Designing a minibinder against ribosomal protein eL19

The target is large ribosomal subunit protein eL19 from a Candidatus Woesearchaeota archaeon.

Target sequence: MVNLSSQRRIAASVLRCSPKKVHFNPESSAEIKEVITKADMRQMVKDGVISKRAVKGSSKARVRASRKQKQKGRQSGRGSRKGTKTARLPRKEAWMGRVRAQRRLIRSLKQKGELAKAPYRSLYAKIKGGFFRSRRHITLYIKEHDLKVRQ

Starting binder, the first template: DDMEDFLNNPDMSREEIKRLLRRFQRRLRRYRRIARNPRNSYYVRYRAEFIVEELEMFIDMAEDDLQ

Predicted complex (target, then binder):
């Protein structure tokens, strides 16, 4: 049995809501138990592992009956999957893909011993800031600034 | 935030670096489990993979600083 009461209080603070409104992904309860700091908790909220529960209007049973038909449109279940573009995520996924490719390039060079630790760290920061347009841009930048370690 | 602190403080003490390394390693294991669990949604797993690769690079840097 996993006791997450401390994590629930931390998550409630991060989400600025009641601890009772905090939803933990049950598939990740062991991972959530490892969370000690607010910084870790913020990251897990960003990743969708921890979220705020929707508020239920339990005292509005009469209003709920008249609202049932409106919920059908919201409950079509696969709204984003009905052949419509998943445009809400493509820009972020594209950015992540570009960043991953650039990071893999410099990590490969570092693992081969071709980059010292200071250039590696500096290039990482520039990638995060969006300085480079492509992997080729990084390659040219490394060449222009003579960042490779000589073998 | 720990990642930014690490990047912005190249003069961190050895003890601070060791503490961050342990935290990065715990996060790495955590996010690997999230990324590898097929019951998690595509987006959750994709973001977890991105975080895993980011942590691997920070662990590289932290281990280099401790050498």
């Amino acid at each position: 049995m996993v006791n997450l009461s401390s994590q629930r209080r931390i998550a409630a603070s991060v989400l600025r809501c009641s601890p009772k409104k905090v939803h933990f992904n049950p598939e990740s309860s062991a991972e959530i138990k490892e969370v000690i700091t607010k910084a870790d908790m913020r990251q897990m909220v960003k990743d969708g592992v921890i979220s705020k529960r929707a508020v239920k209007g339990s005292s509005k049973a009469r209003v709920r009956a008249s609202r049932k038909q409106k919920q059908k449109g919201r409950q079509s279940g696969r709204g984003s999957r009905k052949g419509t573009k998943t445009a809400r995520l493509p820009r972020k996924e594209a950015w992540m893909g570009r960043v991953r490719a650039q990071r893999r390039l410099i990590r490969s060079l570092k693992q081969k011993g071709e980059l010292a630790k200071a250039p590696y760290r500096s290039l990482y920061a520039k990638i995060k800031g969006g300085f480079f347009r492509s992997r080729r841009h990084i390659t040219l930048y490394i060449k222009e600034h003579d960042l490779k370690v000589r073998q | 935030d720990d990642m930014e602190d690490f990047l912005n403080n190249p003069d961190m003490s050895r003890e601070e670096i060791k503490r961050l390394l342990r935290r990065f390693q715990r996060r790495l294991r955590r996010y690997r489990r999230i990324a590898r669990n097929p019951r998690n949604s595509y987006y959750v797993r994709y973001r977890a993979e991105f975080i895993v690769e980011e942590l691997e690079m920070f662990i590289d840097m932290a281990e280099d600083d401790l050498q």

Every structure and every effect on binding below is a computational prediction, not a measurement.

After Asp1Ala/Arg47Gln, does the binder hold the target more or less tightly? Prediction: apparently neither, so the template stays. Binder position 1 has no lasting contact either way. Arg47 forms a salt bridge with target Asp47, hydrogen-bonds to the Lys46 backbone and rests on Met96, whereas glutamine only grazes the target. The arginine's contacts seem dispensable.

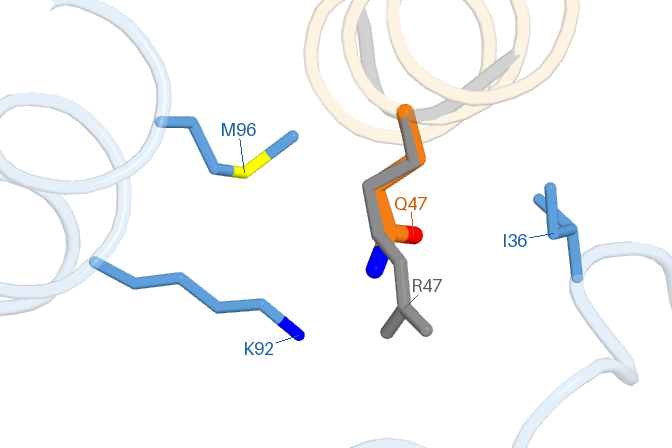
Arg47Gln, with the old side chain in gray, the new one in orange, and target Ile36, Lys92 and Met96 in blue. Here and below, any dashes link polar atoms that lie close in one sampled model; some don't hold up in repeat predictions, and the text doesn't count them.

Is Glu49Leu/Asp60Lys enhancing, neutral or detrimental for affinity? Prediction: strongly detrimental. The binder's Glu49 and Asp60 pair with target Arg100 and Arg107 respectively, and the candidate has no reliable placement. Removing one negative charge and reversing another probably suits this arginine-rich surface poorly.

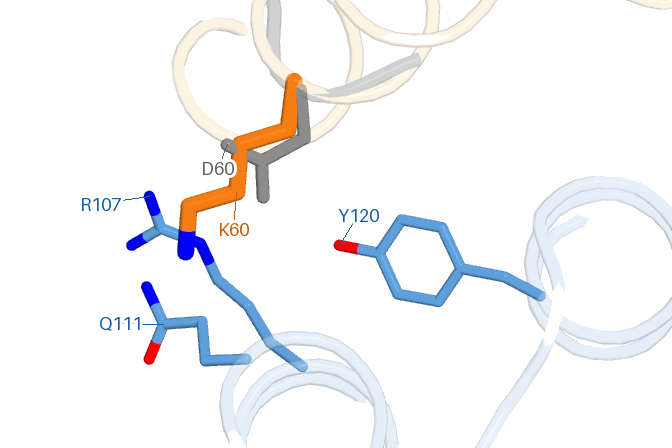
Asp60Lys, overlaid on the template's pose beside target Arg107, Gln111 and Tyr120.

Does Glu4Ala/Tyr42His make this a weaker binder? Prediction: not weaker, just equivalent, and the template is kept. The binder gives up Glu4's salt bridge to target Lys128 and Tyr42's packing against target Glu93. Neither new residue finds a steady partner, so those contacts look peripheral.

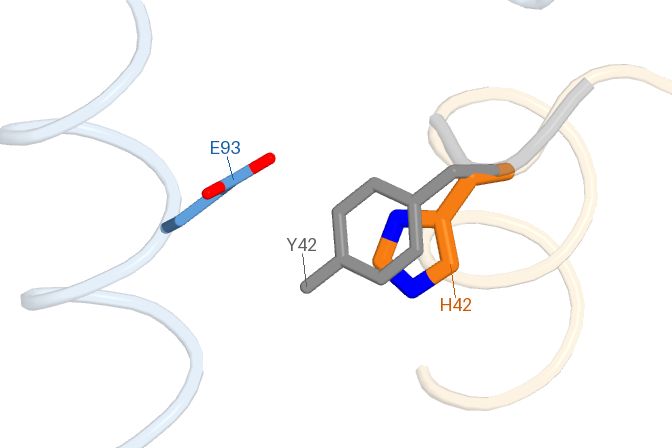
Tyr42His beside target Glu93.

Would the Arg27Ala/Asp64Val candidate bind better or worse than the template? Prediction: far worse. Binder Arg27 pairs with target Asp40, while Asp64 engages target Lys110 and Lys117. Neither replacement can form a salt bridge, but without a trustworthy pose the cause stays uncertain.

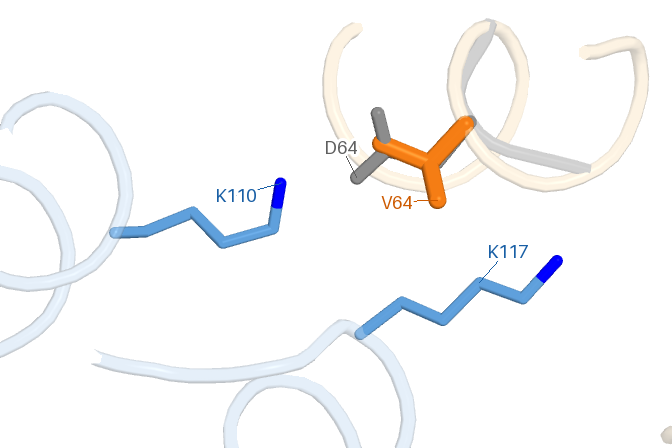
Asp64Val, overlaid on the template's pose beside target Lys110 and Lys117.

Does Glu53Tyr/Met57Gln reduce affinity? Prediction: yes, it seems to fall sharply. In the template, Glu53 bridges target Arg100 and Arg104, and Met57 lies among target Arg103, Ile106, Arg107, Tyr120 and Tyr124. The candidate cannot be placed convincingly, and either replacement could be responsible.

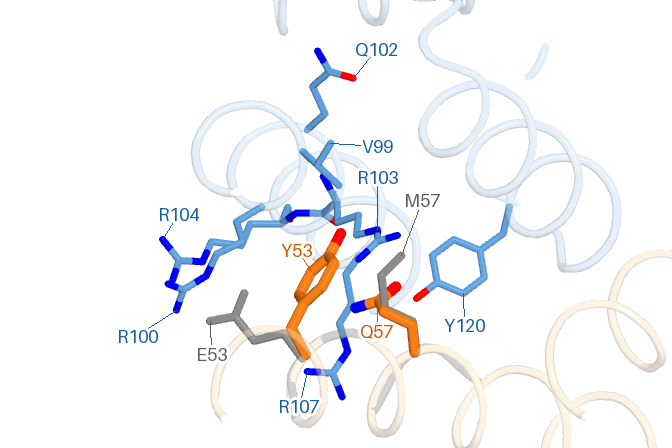
Glu53Tyr/Met57Gln, overlaid on the template's pose near target Arg100, Arg103, Arg104, Arg107 and Tyr120.

After Phe50Tyr/Glu56Lys, is binding more or less tight? Prediction: much less, it seems, with no dependable pose. One replacement adds a hydroxyl to a ring nestled against target Trp95, Met96, Val99 and Arg100. The other turns a partner of target Arg107 into a like charge that may repel it.

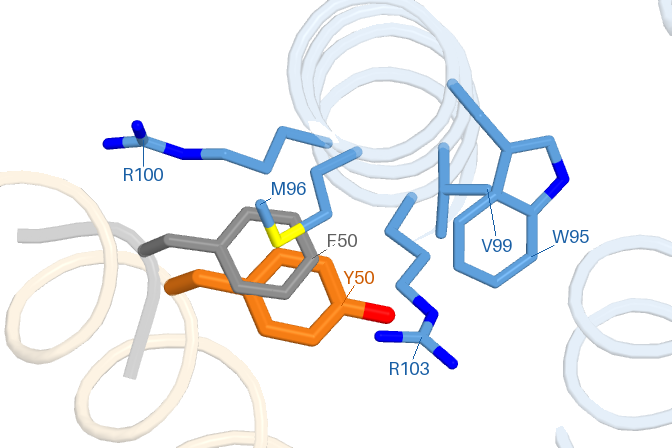
Phe50Tyr among target Trp95, Met96, Val99, Arg100 and Arg103.

Is Arg30Trp/Phe50Met enhancing, neutral or detrimental? Prediction: detrimental. Binder position 30 trades salt bridges to target Glu34 and Asp40 for wider packing that reaches Ile32 and Val49. At position 50, methionine loses the ring's contact with target Trp95 and Val99. The added packing apparently fails to cover the losses.

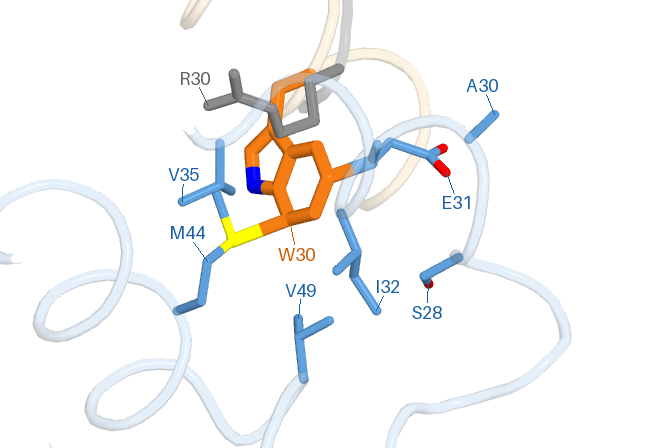
Arg30Trp near target Glu31, Ile32, Met44 and Val49.

Does Glu54Ala/Glu56Gln weaken the binder? Prediction: yes, greatly. Binder Glu54 pairs with target Arg103 and hydrogen-bonds to Tyr124, while Glu56 pairs with target Arg107. No credible pose emerges once both acids are gone, which suggests that negative charge along the binder's third helix matters.

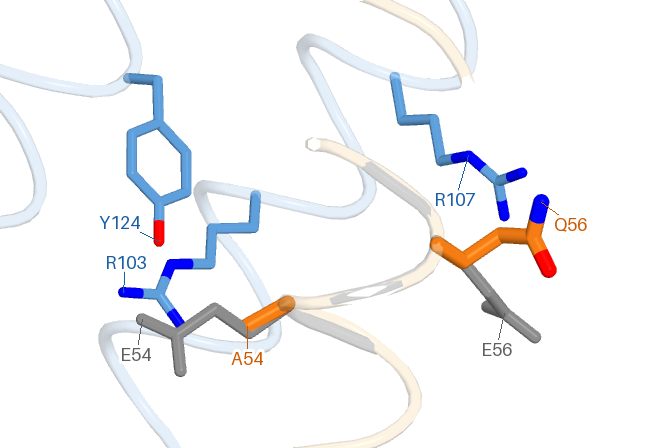
Glu54Ala/Glu56Gln, overlaid on the template's pose beside target Arg103, Arg107 and Tyr124.

Would Arg47Glu/Asp64Glu bind better or worse than the template? Prediction: better, and this candidate becomes the template. Binder position 47 switches its salt bridge from target Asp47 to Lys92 and stays against Met96. The longer acid at 64 keeps target Lys110 and also reaches Arg121. The binder shifts, and its Arg27 and Arg30 let go of target Asp40. A closer match to the target's positive charges is a plausible reason, though neither replacement can be credited alone.

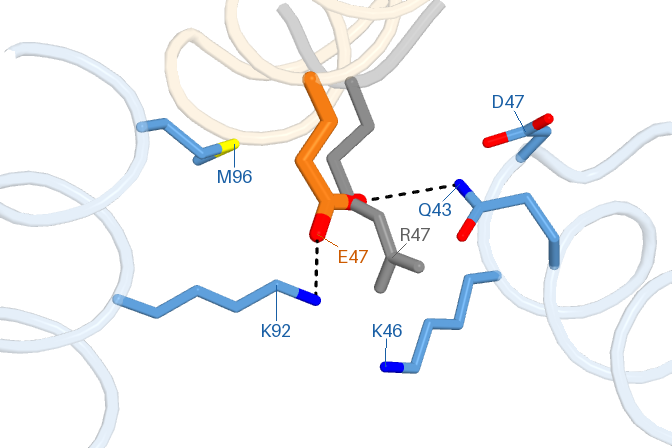
Arg47Glu with target Lys46, Asp47, Lys92 and Met96.

Does Phe6Tyr/Glu54Met reduce affinity? Prediction: yes, it seems to decrease. The binder's new Tyr6 adds a hydrogen bond to target Arg121, but Glu64 loses its salt bridge there as the pose moves. Met54 merely brushes target Arg103 and Tyr124, probably a poor exchange for the glutamate's polar bonds.

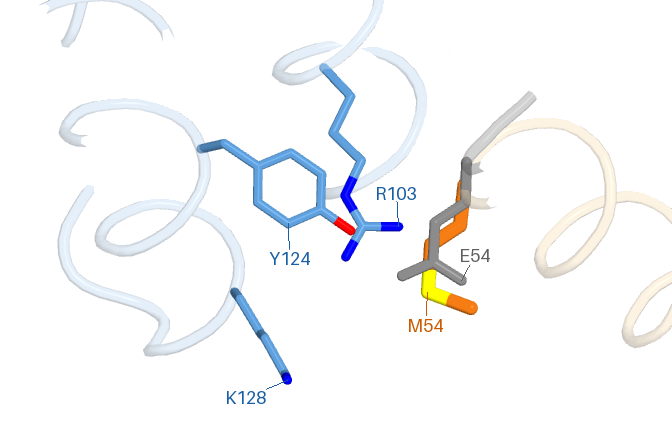
Glu54Met beside target Arg103, Tyr124 and Lys128.

After Phe50Tyr/Glu64Asn, does the binder hold on more or less tightly? Prediction: far less, it seems. Tyrosine keeps the same neighbours as phenylalanine, but the short, neutral Asn64 forfeits the salt bridges to target Lys110 and Arg121. The contacts point toward position 64, although the added hydroxyl may also carry a cost.

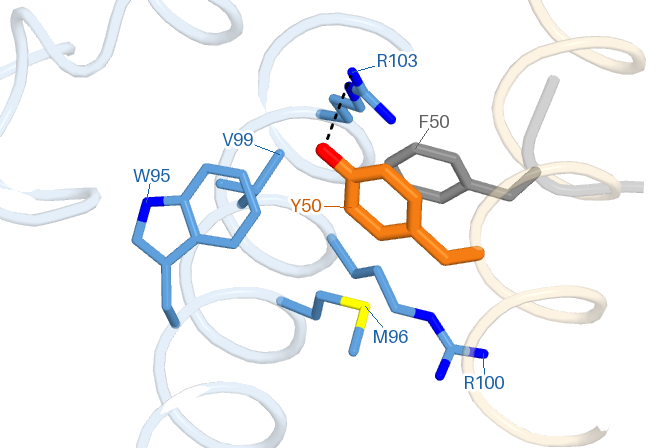
Phe50Tyr with target Trp95, Met96, Val99, Arg100 and Arg103.

Is Glu64Gln/Asp65Trp enhancing, neutral or detrimental? Prediction: highly detrimental. The template's acids form a charged network with target Lys110, Lys117 and Arg121. Glutamine offers only a hydrogen bond to Lys110, and tryptophan leans on the other two. Neutral contacts appear to be no substitute for charge pairing here.

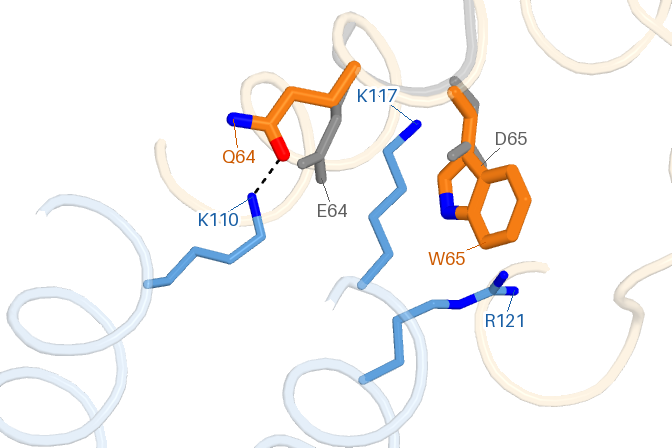
Glu64Gln/Asp65Trp beside target Lys110, Lys117 and Arg121.

Does Tyr46Leu/Glu64His make for a weaker binder? Prediction: yes, a much weaker one. Leucine still sits against target Glu93 and Met96, as tyrosine does. Histidine only skims target Lys110 and loses Arg121, so the missing acid at 64 is again the likelier cause.

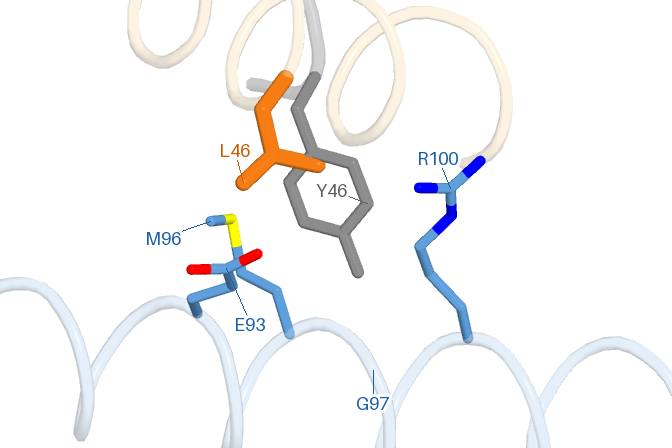
Tyr46Leu near target Glu93, Met96, Gly97 and Arg100.

Would Arg26Ser/Phe50Asp bind better or worse than the template? Prediction: much worse. Binder Arg26 hardly meets the target, and serine makes no stable contact. Asp50 gains salt bridges to target Arg100 and Arg103 but abandons Trp95 and Val99. Even amid positive charges, this spot seems to prefer a large nonpolar ring.

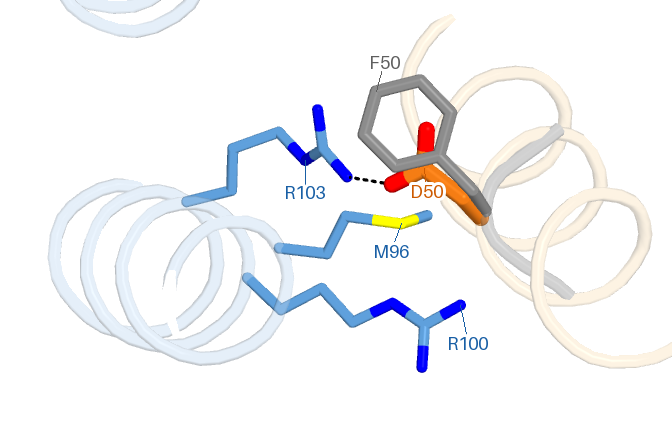
Phe50Asp beside target Met96, Arg100 and Arg103.

Does Leu7Gln/Met57Leu lower affinity? Prediction: yes, steeply. Binder position 7 exchanges packing against target Arg121 and Tyr124 for a hydrogen bond to the Arg121 backbone. Leu57 keeps methionine's neighbours except target Ile106. The pose shifts, parting binder Met61 from target Tyr124 and breaking binder Glu64's salt bridge to target Arg121, so the damage may be spread across this region.

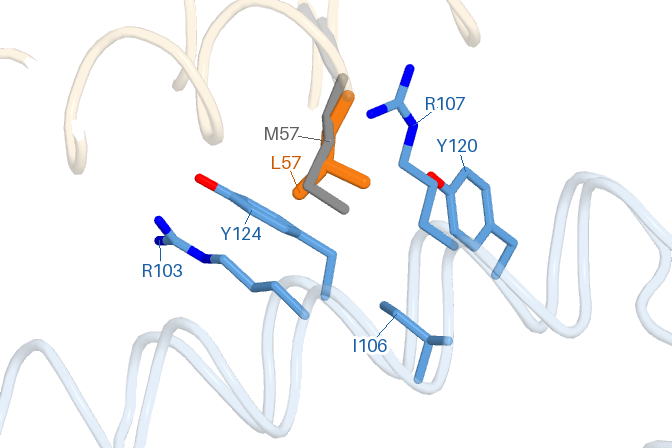
Met57Leu among target Arg103, Ile106, Arg107, Tyr120 and Tyr124.

After Tyr42Arg/Tyr46Phe, is binding tighter or looser? Prediction: it looks unchanged, and the template stays. Arginine at 42 drops a hydrogen bond to target Glu93, while phenylalanine at 46 preserves the packing against target Glu93 and Met96. Neither tyrosine hydroxyl seems essential.

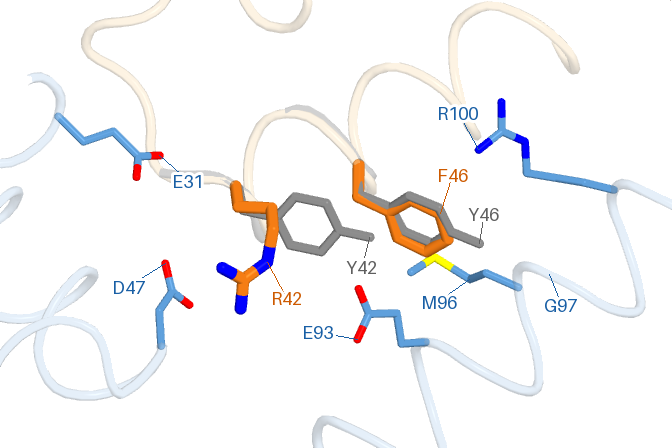
Tyr42Arg/Tyr46Phe near target Glu93, Met96, Gly97 and Arg100.

Is Tyr43Met/Met57Asp enhancing, neutral or detrimental? Prediction: enhancing, and this candidate becomes the template. Binder position 43 stays on target Leu89 and trades Met96 for Glu93. Asp57 gives up much of methionine's packing but forms a salt bridge with target Arg107 and a hydrogen bond with Tyr124. In the shifted pose, binder Glu54 releases target Tyr124 and pairs with Lys128. An acid may suit these polar neighbours, though its share cannot be separated from that of Met43.

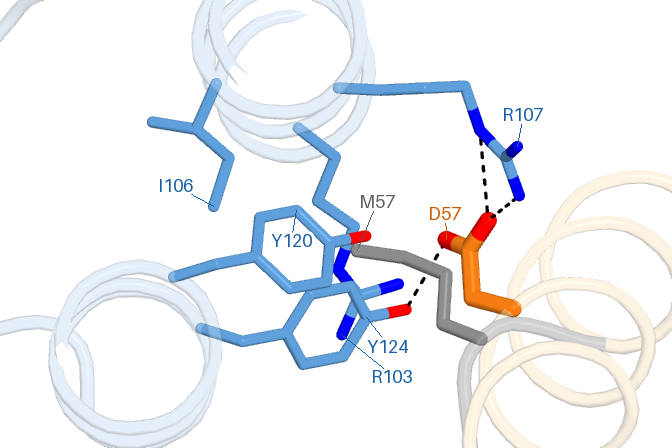
Met57Asp among target Arg103, Ile106, Arg107, Tyr120 and Tyr124.

The best design overall carries Tyr43Met/Arg47Glu/Met57Asp/Asp64Glu. It is predicted to bind far better than the starting binder, and its interface is modelled with confidence.

Final sequence: DDMEDFLNNPDMSREEIKRLLRRFQRRLRRYRRIARNPRNSYMVRYEAEFIVEELEDFIDMAEEDLQ

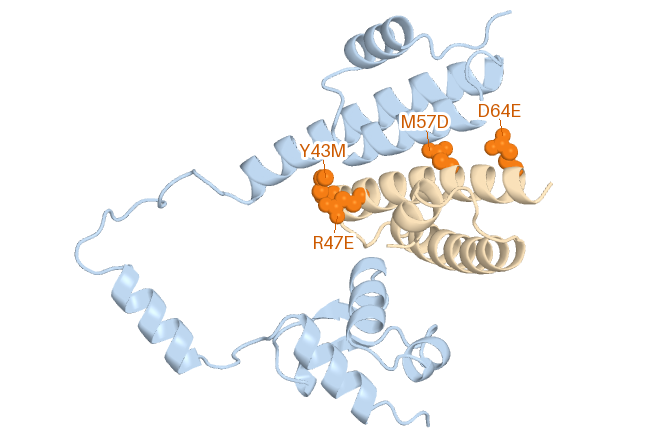
The final complex, with the target in pale blue, the binder in pale orange and the replaced side chains as orange spheres.

The predictions favor a binder whose third helix lays a row of acids along the target's lysines and arginines. Binder Glu47 meets target Lys92, Glu53 meets Arg100, Glu54 meets Arg103 and Lys128, and Asp57 meets Arg107. At the helix's end, binder Glu64 and Asp65 share target Lys110, Lys117 and Arg121. Every candidate lacking an acid at 64 fares far worse, although each also carries a second replacement.

They also favor nonpolar anchors between the charges. The clearest is binder Phe50, against target Trp95, Met96 and Val99. Binder Phe6, Leu7, Phe58 and Met61 cover the area around target Arg121 and Tyr124. Binder position 42 looks tolerant, position 46 accepts tyrosine or phenylalanine, and the second helix drops out of the final interface.

The predictions argue against putting lysine at binder positions 56 or 60, opposite target Arg107, against neutralizing binder positions 54 or 64, and against giving up Phe50, even in exchange for new salt bridges.